At the very tip of the target chain sat a methionine, its flexible, greasy side chain bordering a hydrophobic patch between helices. That patch belonged to a domain of the hydrogen peroxide-inducible genes activator from Variovorax, and facing it was a 68-residue minibinder. All the structures and binding effects here were computed, and only experiments could confirm them.

The target: MNLQQLEHLLALAETGSFSRASEKVHLTQPALSRSIQMLEQELGMPLVDRIGKRNELTPFGAMVLARARRISSEAQELRRAAGLLSDGQAGQLRLGLGAAPGALF

The starting binder: MSNLSPKEKAALEFGHWFTLYVILSQAKENGLIIYGDAEEQERLRQEAKRRMREALRRFEAARKAEAS

Predicted starting complex, target first:
Amino acid sequence: MNLQQLEHLLALAETGSFSRASEKVHLTQPALSRSIQMLEQELGMPLVDRIGKRNELTPFGAMVLARARRISSEAQELRRAAGLLSDGQAGQLRLGLGAAPGALF
Amino acid sequence: MSNLSPKEKAALEFGHWFTLYVILSQAKENGLIIYGDAEEQERLRQEAKRRMREALRRFEAARKAEAS
């Protein structure tokens, strides 16, 4: 489980297509599908309905997506702040340490 | 007092444990200890995974109860 797998799920949900999502995240379609399958294995539930008429989120997928969107947004803000700080030395960014305590407790 | 359905409560529990599991898993991948020692952090990570999966099962059960 990692942040990249969440971003892959977000890309799939935003584009509605494995083809378009894979282009967005710079992966082959099989690699993207494998990343989503690994996430499903970690959670123990399907996130995407692949048997139906199209690649729709399951009810679990929708719930996971809502939380994943928040986590990814916070991570992107952290990366942006780190980029600004590396130029000016305004402070130090400690990934993992800075992101963990506030989000969990 | 609580206006949350069982499905909504399960979704909130999932969100809590999923977030913890993601953060500890990312820390482990980066070689960082952000809670206790390595053994304690791994125990918490596995507990978060267990509780996350339990919350998902409760969500599904509640969803089915609402649909019937």

The binder's first helix laid Phe14, Phe18 and Val22 into a surface formed by the target's Met1, Leu6, Leu43, Met63, Val64, Arg67 and Ile71. Its second helix ran past target residues Leu43, Met45, Pro59 and Phe60. Each round made substitutions in the best binder so far, the parent sequence.

## Round 1: Ser25, Arg53 and Arg63

The variant S25N, R53V, R63A brought a predicted loss of affinity. In the parent, Ser25 had rested on the target's Met1 and Arg63 on its Pro59, while Arg53 hydrogen-bonded to the target backbone at Gln41 and Glu42. Valine cannot make those bonds, a plausible cost, but the variant could not be placed reliably and no substitution could be singled out.

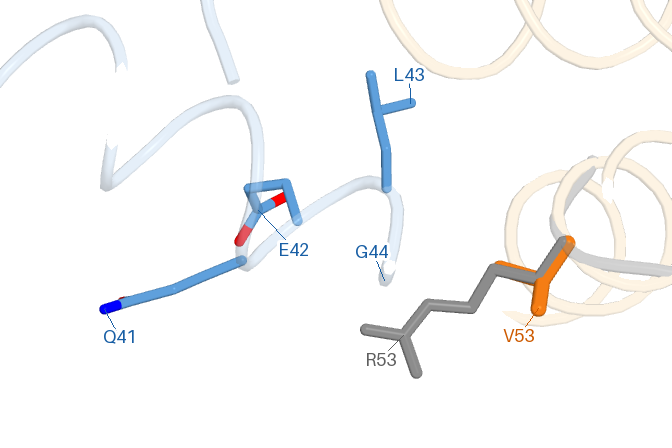
R53V laid onto the parent's pose near target Gln41, Glu42 and Leu43, with the old side chain gray, the new one orange and the target blue. Dashes in these pictures mark polar contacts in a single prediction; only those that persist from model to model count as bonds in the text.

## Round 2: Ala11

For the A11S variant, the interface was predicted to bind no differently. Alanine and serine alike only grazed the target's Met63, so the added hydroxyl apparently had little to do. The parent sequence stayed.

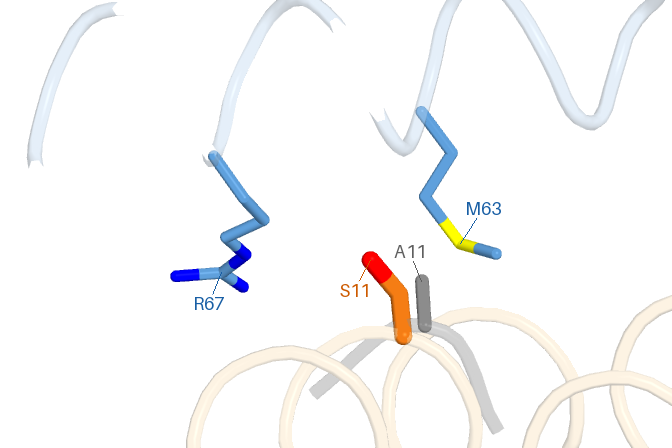
A11S beside target Met63 and Arg67.

## Round 3: Phe59

According to the structural model, F59W increased binding to the target. The phenylalanine had lain against the target's Phe60 and Met63, and tryptophan kept both while reaching Pro59 as well. A broader ring probably covered this nonpolar shelf better, even though binder Leu56 lost touch with target Leu43. Trp59 entered the parent sequence.

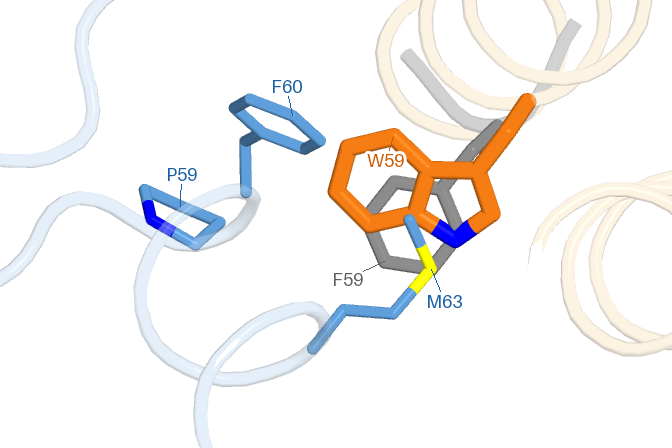
F59W against target Pro59, Phe60 and Met63.

## Round 4: Ser2, Ala11 and Ser68

Together, S2P, A11S and S68A left predicted affinity about level. Binder positions 2 and 68 lay at the chain ends with no lasting hold on the target, and position 11 still just brushed its Met63. Binder Phe18 and Val22 let go of target Val64 and Leu3 respectively, at no evident cost. Nothing was carried forward.

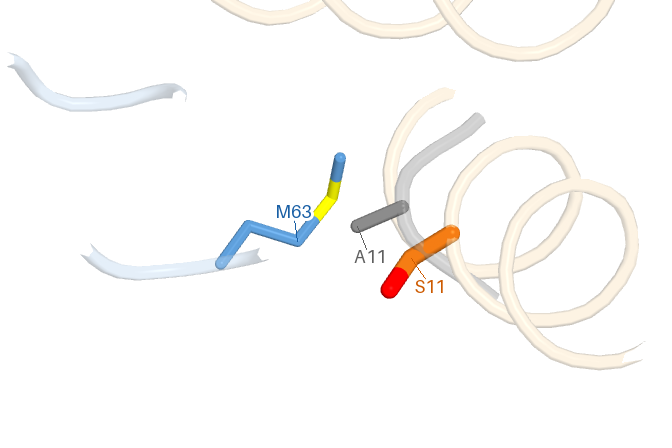
A11S next to target Met63.

## Round 5: Phe18 and Leu32

With F18Y and L32E, the interface was expected to bind far worse. Binder Phe18 had sat amid the target's Met1, Leu6, Leu43, Val64, Arg67 and Ile71, whereas Leu32 had no steady partner. Burying a hydroxyl in such oily surroundings may have been costly, but no trustworthy pose emerged, and the new charge at position 32 could also have contributed.

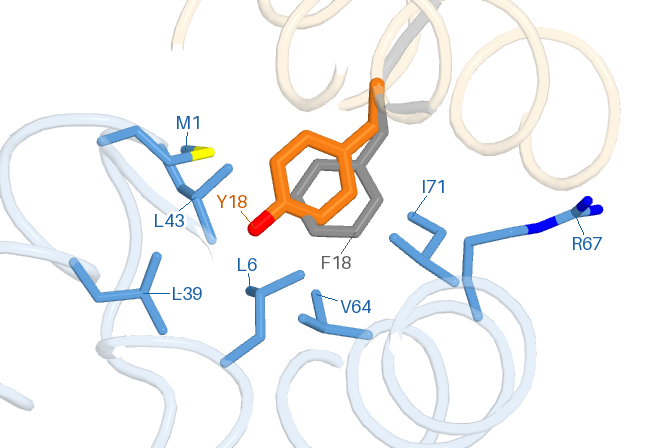
F18Y laid onto the parent's pose, among target residues including Leu6, Leu43, Val64 and Ile71.

## Round 6: Phe18

In the model, F18Q sharply decreased binding, and this time the substitution came alone. Again the complex had no reliable arrangement. Exchanging an aromatic ring for a polar amide presumably left the target's hydrophobic hollow poorly filled, so the parent kept Phe18.

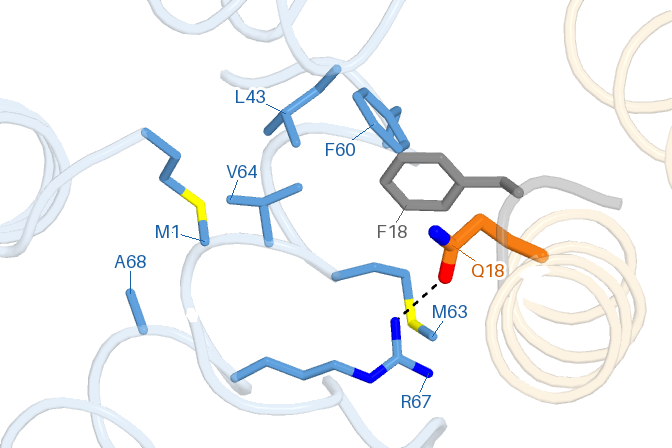
F18Q with target residues including Met1, Leu43, Val64 and Arg67.

## Round 7: Gly15, Val22 and Glu60

The combination G15I, V22L, E60D gave a predicted gain in affinity. Ile15 leaned on the target's Arg67, which glycine had hardly reached, and binder Thr19 gained a hydrogen bond to that arginine. Leu22 kept target Met1, Leu3 and Leu6, trading Ile71 for Asn2, while Asp60 stayed on target Met45.

Binder Phe18 lost target Val64 and Ile71, and Thr19 also left Ile71. The credit could not be divided, and all three substitutions joined the parent sequence.

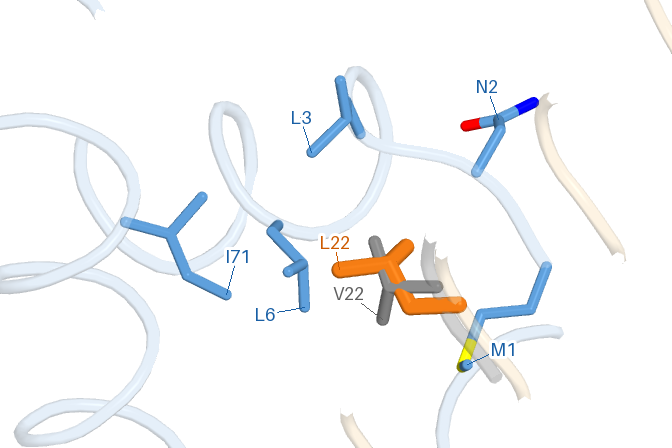
V22L among target Met1, Asn2, Leu3, Leu6 and Ile71.

## Round 8: Lys7, His16 and Leu22

For the K7S, H16F, L22V variant, the interface was predicted to bind worse. Binder positions 7 and 16 stayed clear of the target, but the shorter Val22 gave up the target's Met1, Asn2, Leu3 and Leu6 and touched only Ile71. The pose shifted, and the bond from binder Thr19 to target Arg67 broke. A looser hold on the target's N-terminus may have mattered, though valine's own share was unclear.

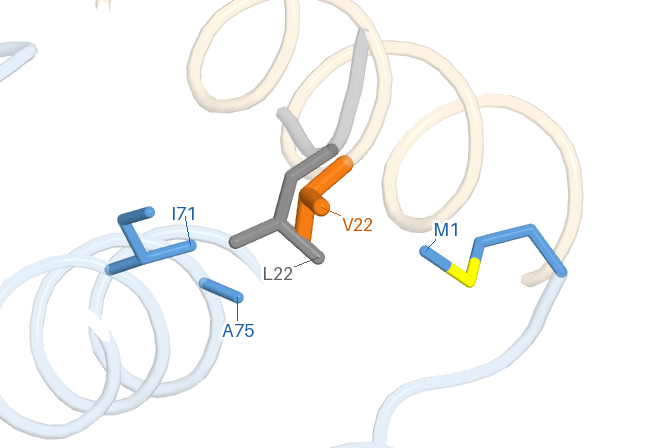
L22V near target Met1, Ile71 and Ala75, with the old binder laid onto the new pose.

## Round 9: Leu12, Tyr21 and Glu29

According to the model, L12V, Y21A and E29Q decreased binding. Binder Tyr21 had covered the target's Met1 and hydrogen-bonded to its Glu42, while alanine scarcely reached Met1. Gln29 lost the glutamate's hydrogen bond to target Asn2, and position 12 made no steady contact either way. The binder shifted, plausibly because this edge had lost its anchors, and the parent was retained.

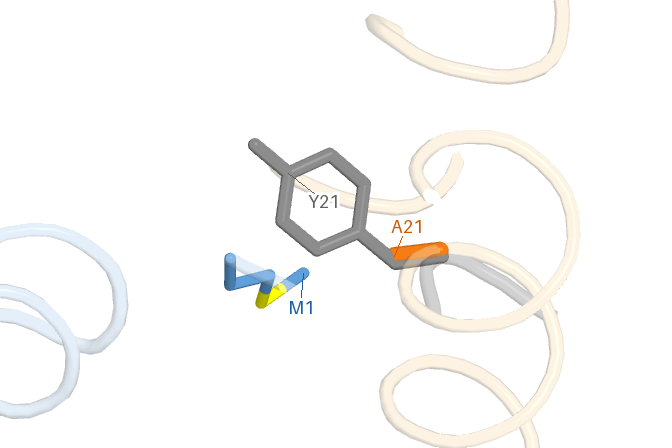
Y21A beside target Met1, with the old binder laid onto the new pose.

## Round 10: Leu12 and His16

The pair L12V and H16F produced a large predicted loss of affinity. Neither position held the target before or after, yet binder Ser25 came off target Met1 and binder Glu29 came off target Asn2. The contacts did not explain how these substitutions could cost so much.

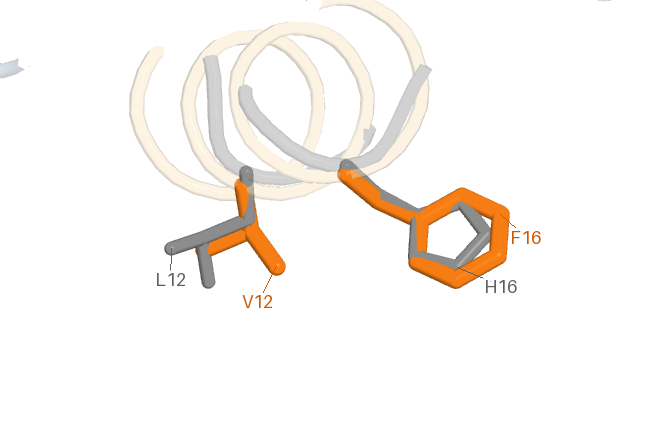
L12V and H16F, with no target residue near enough to be drawn.

## Round 11: Ala11, Asp60 and Arg63

With A11S, D60L and R63Y, the modelled interface bound far worse. Locally little seemed amiss: Ser11 settled against target Met63, Leu60 remained on Met45 and Tyr63 on Pro59. But the pose moved, pulling binder Phe18 and Thr19 from target Arg67, and binder Leu22 from target Leu6. Replacing two charged side chains with greasier ones may have favored a poorer seating.

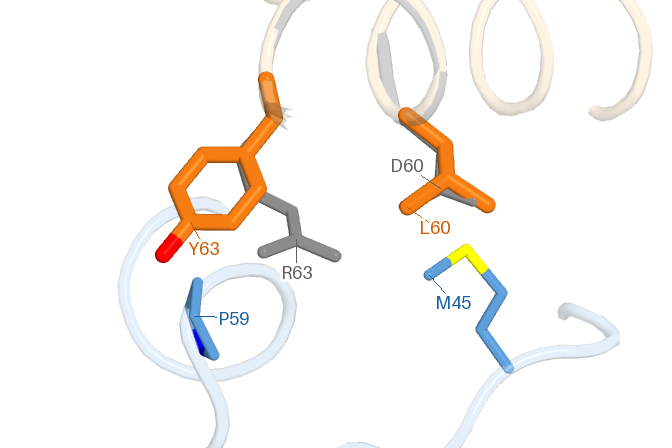
D60L and R63Y near target Met45 and Pro59, with the old binder laid onto the new pose.

## Round 12: Ile15 and Leu56

In the structural model, I15G and L56G greatly increased binding. Both removed side chains: Ile15 had pressed on target Arg67, and Leu56 on target Met45 and Phe60, all of which the glycines merely skimmed. Meanwhile binder Phe18 regained target Val64 and Ile71, and Leu22 reached Ile71, although Ser25 left target Met1.

Glycine usually destabilizes a helix, but here less bulk may have let the central side chains settle deeper. Neither substitution was tested alone, and both passed into the parent sequence.

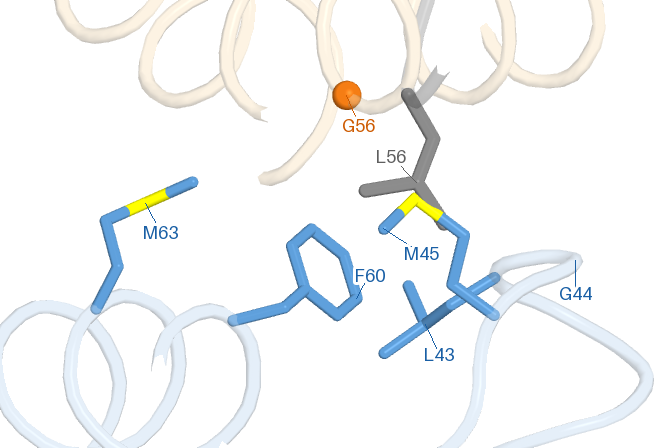
L56G facing target Leu43, Met45, Phe60 and Met63.

## Round 13: Ala11

On this new parent, A11S left predicted affinity essentially unchanged. Alanine had made no steady contact, whereas serine hydrogen-bonded to the target's Arg67, with backbone bonding as well. Such bonds at an exposed edge may only replace bonds to water, and the serine was not kept.

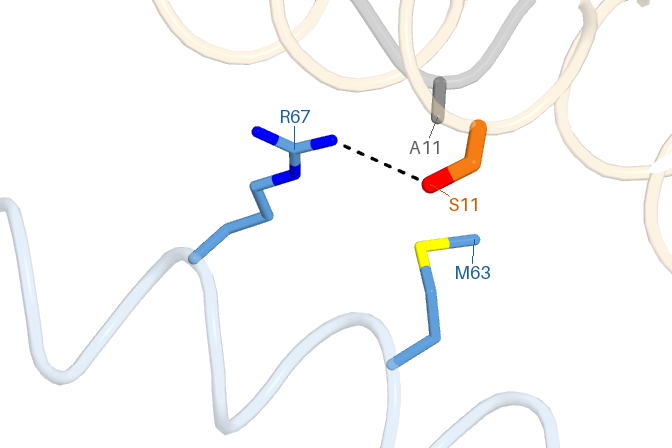
A11S with target Met63 and Arg67.

## Round 14: His16 and Arg63

For the H16F, R63Y variant, the interface was expected to bind about as before. Phe16 found no partner, tyrosine took over the arginine's contact with target Pro59, and binder Gln26 slipped off target Asn2. Tolerance of Tyr63 here cast suspicion on D60L in round 11, though the parents differed.

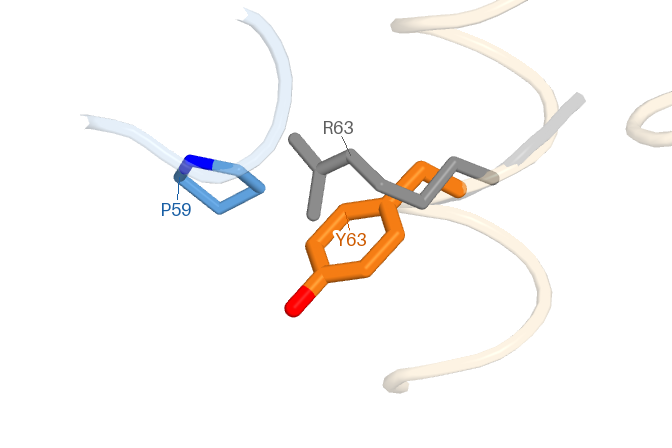
R63Y against target Pro59.

## Round 15: Ala11, His16 and Leu22

According to the model, A11S, H16F and L22V left binding much the same. Ser11 again bonded to target Arg67, and Phe16 stayed free. Val22 lost target Asn2 and Leu3 but, unlike in round 8, held Met1 and Leu6 along with Ile71. Valine thus seemed adequate when the binder stayed seated. The parent sequence stood.

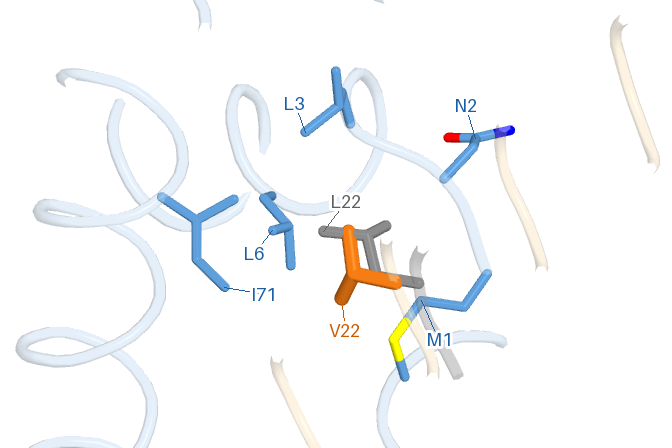
L22V among target Met1, Asn2, Leu3, Leu6 and Ile71.

## Round 16: Phe18, Leu22 and Met52

The variant F18Y, L22V, M52L showed a steep predicted loss of affinity. Tyr18 lacked the phenylalanine's contacts with target Val64 and Arg67, Val22 retained only Ile71, and Leu52 stayed on Leu43 as methionine had. The binder moved toward the target's Glu74, Ala75 and Ala82. Since valine had just been tolerated and both Tyr18 variants had fared badly, the hydroxyl was the likeliest cause, though it was never isolated.

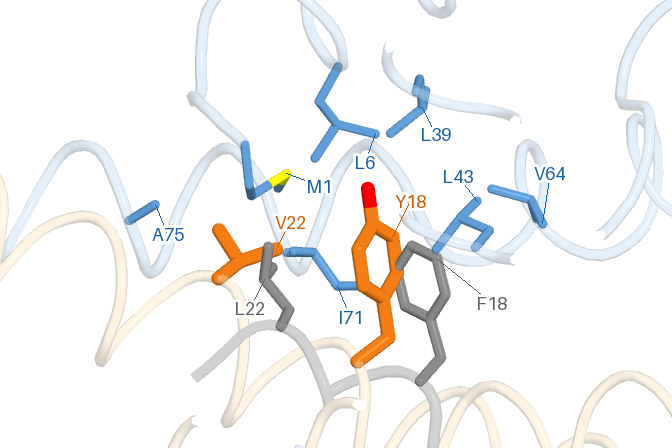
F18Y and L22V with target residues including Met1, Leu6, Leu43 and Ile71.

## Round 17: His16

With H16F alone, the interface was predicted to bind no differently. Neither ring made lasting contact with the target, so the extra hydrophobic surface apparently bought nothing. Histidine remained.

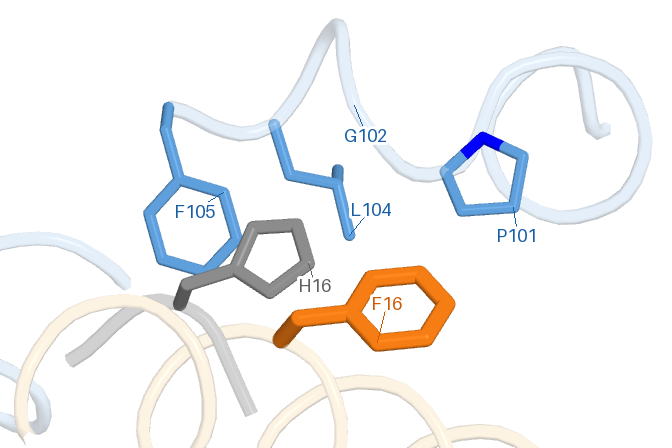
H16F with target Pro101, Gly102, Leu104 and Phe105.

## Round 18: Ala11, Glu29 and Ile33

In the model, A11S, E29Q and I33V had no clear effect on binding. Gln29 hydrogen-bonded to target Asn2, which glutamate had only grazed in this parent, but binder Gln26 lost its contact there. Ser11 made a backbone hydrogen bond with target Arg67, and position 33 stayed out of the interface. These rearrangements at the rim seemed to add little, and none was adopted.

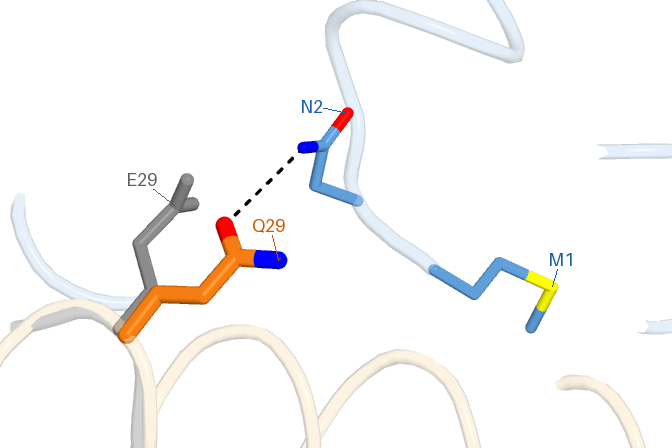
E29Q beside target Met1 and Asn2.

## Round 19: Ala11 and Leu12

The pair A11S and L12V gave about the same predicted affinity as the parent. Ser11 bonded to target Arg67 once more, and Val12 just brushed that arginine, where leucine had made no steady contact. With both L12V and H16F tolerated separately on this parent, the loss in round 10 remained unexplained.

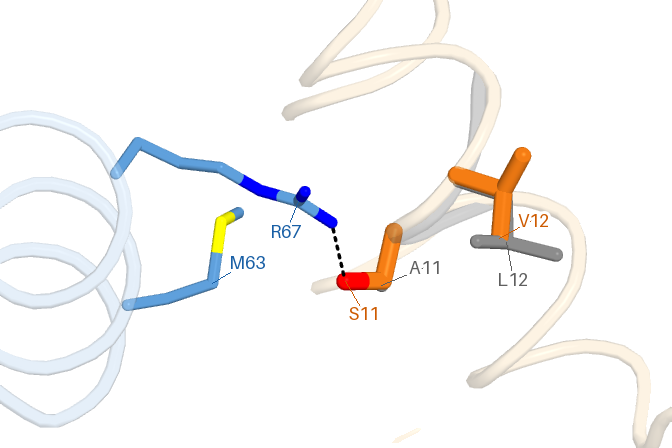
A11S and L12V near target Met63 and Arg67.

## What the target favored

The best design was the one from round 12: MSNLSPKEKAALEFGHWFTLYLILSQAKENGLIIYGDAEEQERLRQEAKRRMREAGRRWDAARKAEAS

It carried V22L, L56G, F59W and E60D, with position 15 back at glycine. Its interface was modelled with confidence, and it was predicted to bind far better than the starting binder.

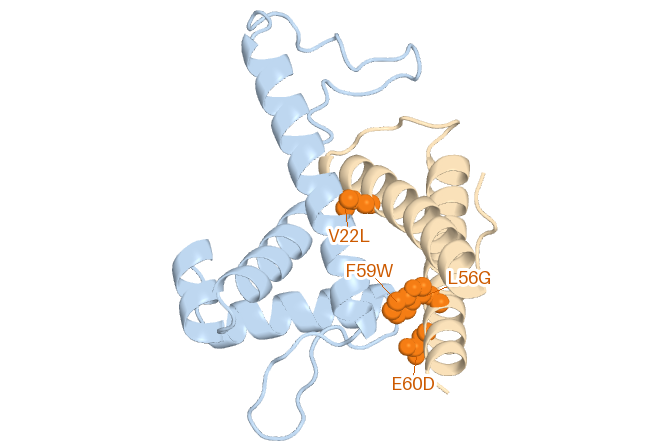
The whole final complex, with the target pale blue, the binder pale orange and side chains that differ from the start as orange spheres.

The predictions favored a nonpolar center: binder Phe18 in the hollow around target Leu6, Leu43, Val64 and Ile71, with Phe14 alongside on Leu43, Phe60, Met63 and Val64. They favored an aliphatic side chain at binder position 22, most consistently leucine, and the broad ring of Trp59 across target Pro59, Phe60 and Met63. Glycines at binder positions 15 and 56, tested as a pair, appeared to give this center room.

Around it, the best model retained binder Tyr21 bonded to target Glu42, Gln26 to the backbone of Leu3, and Arg53 to the backbone of Gln41 and Glu42, with Asp60 resting on Met45. Variants that removed binder Tyr21, Arg53 or Asp60 fared worse, though always alongside other substitutions. Extra hydrogen bonds from binder positions 11 and 29 brought no predicted gain. Above all, the predictions argued against a polar group at binder position 18.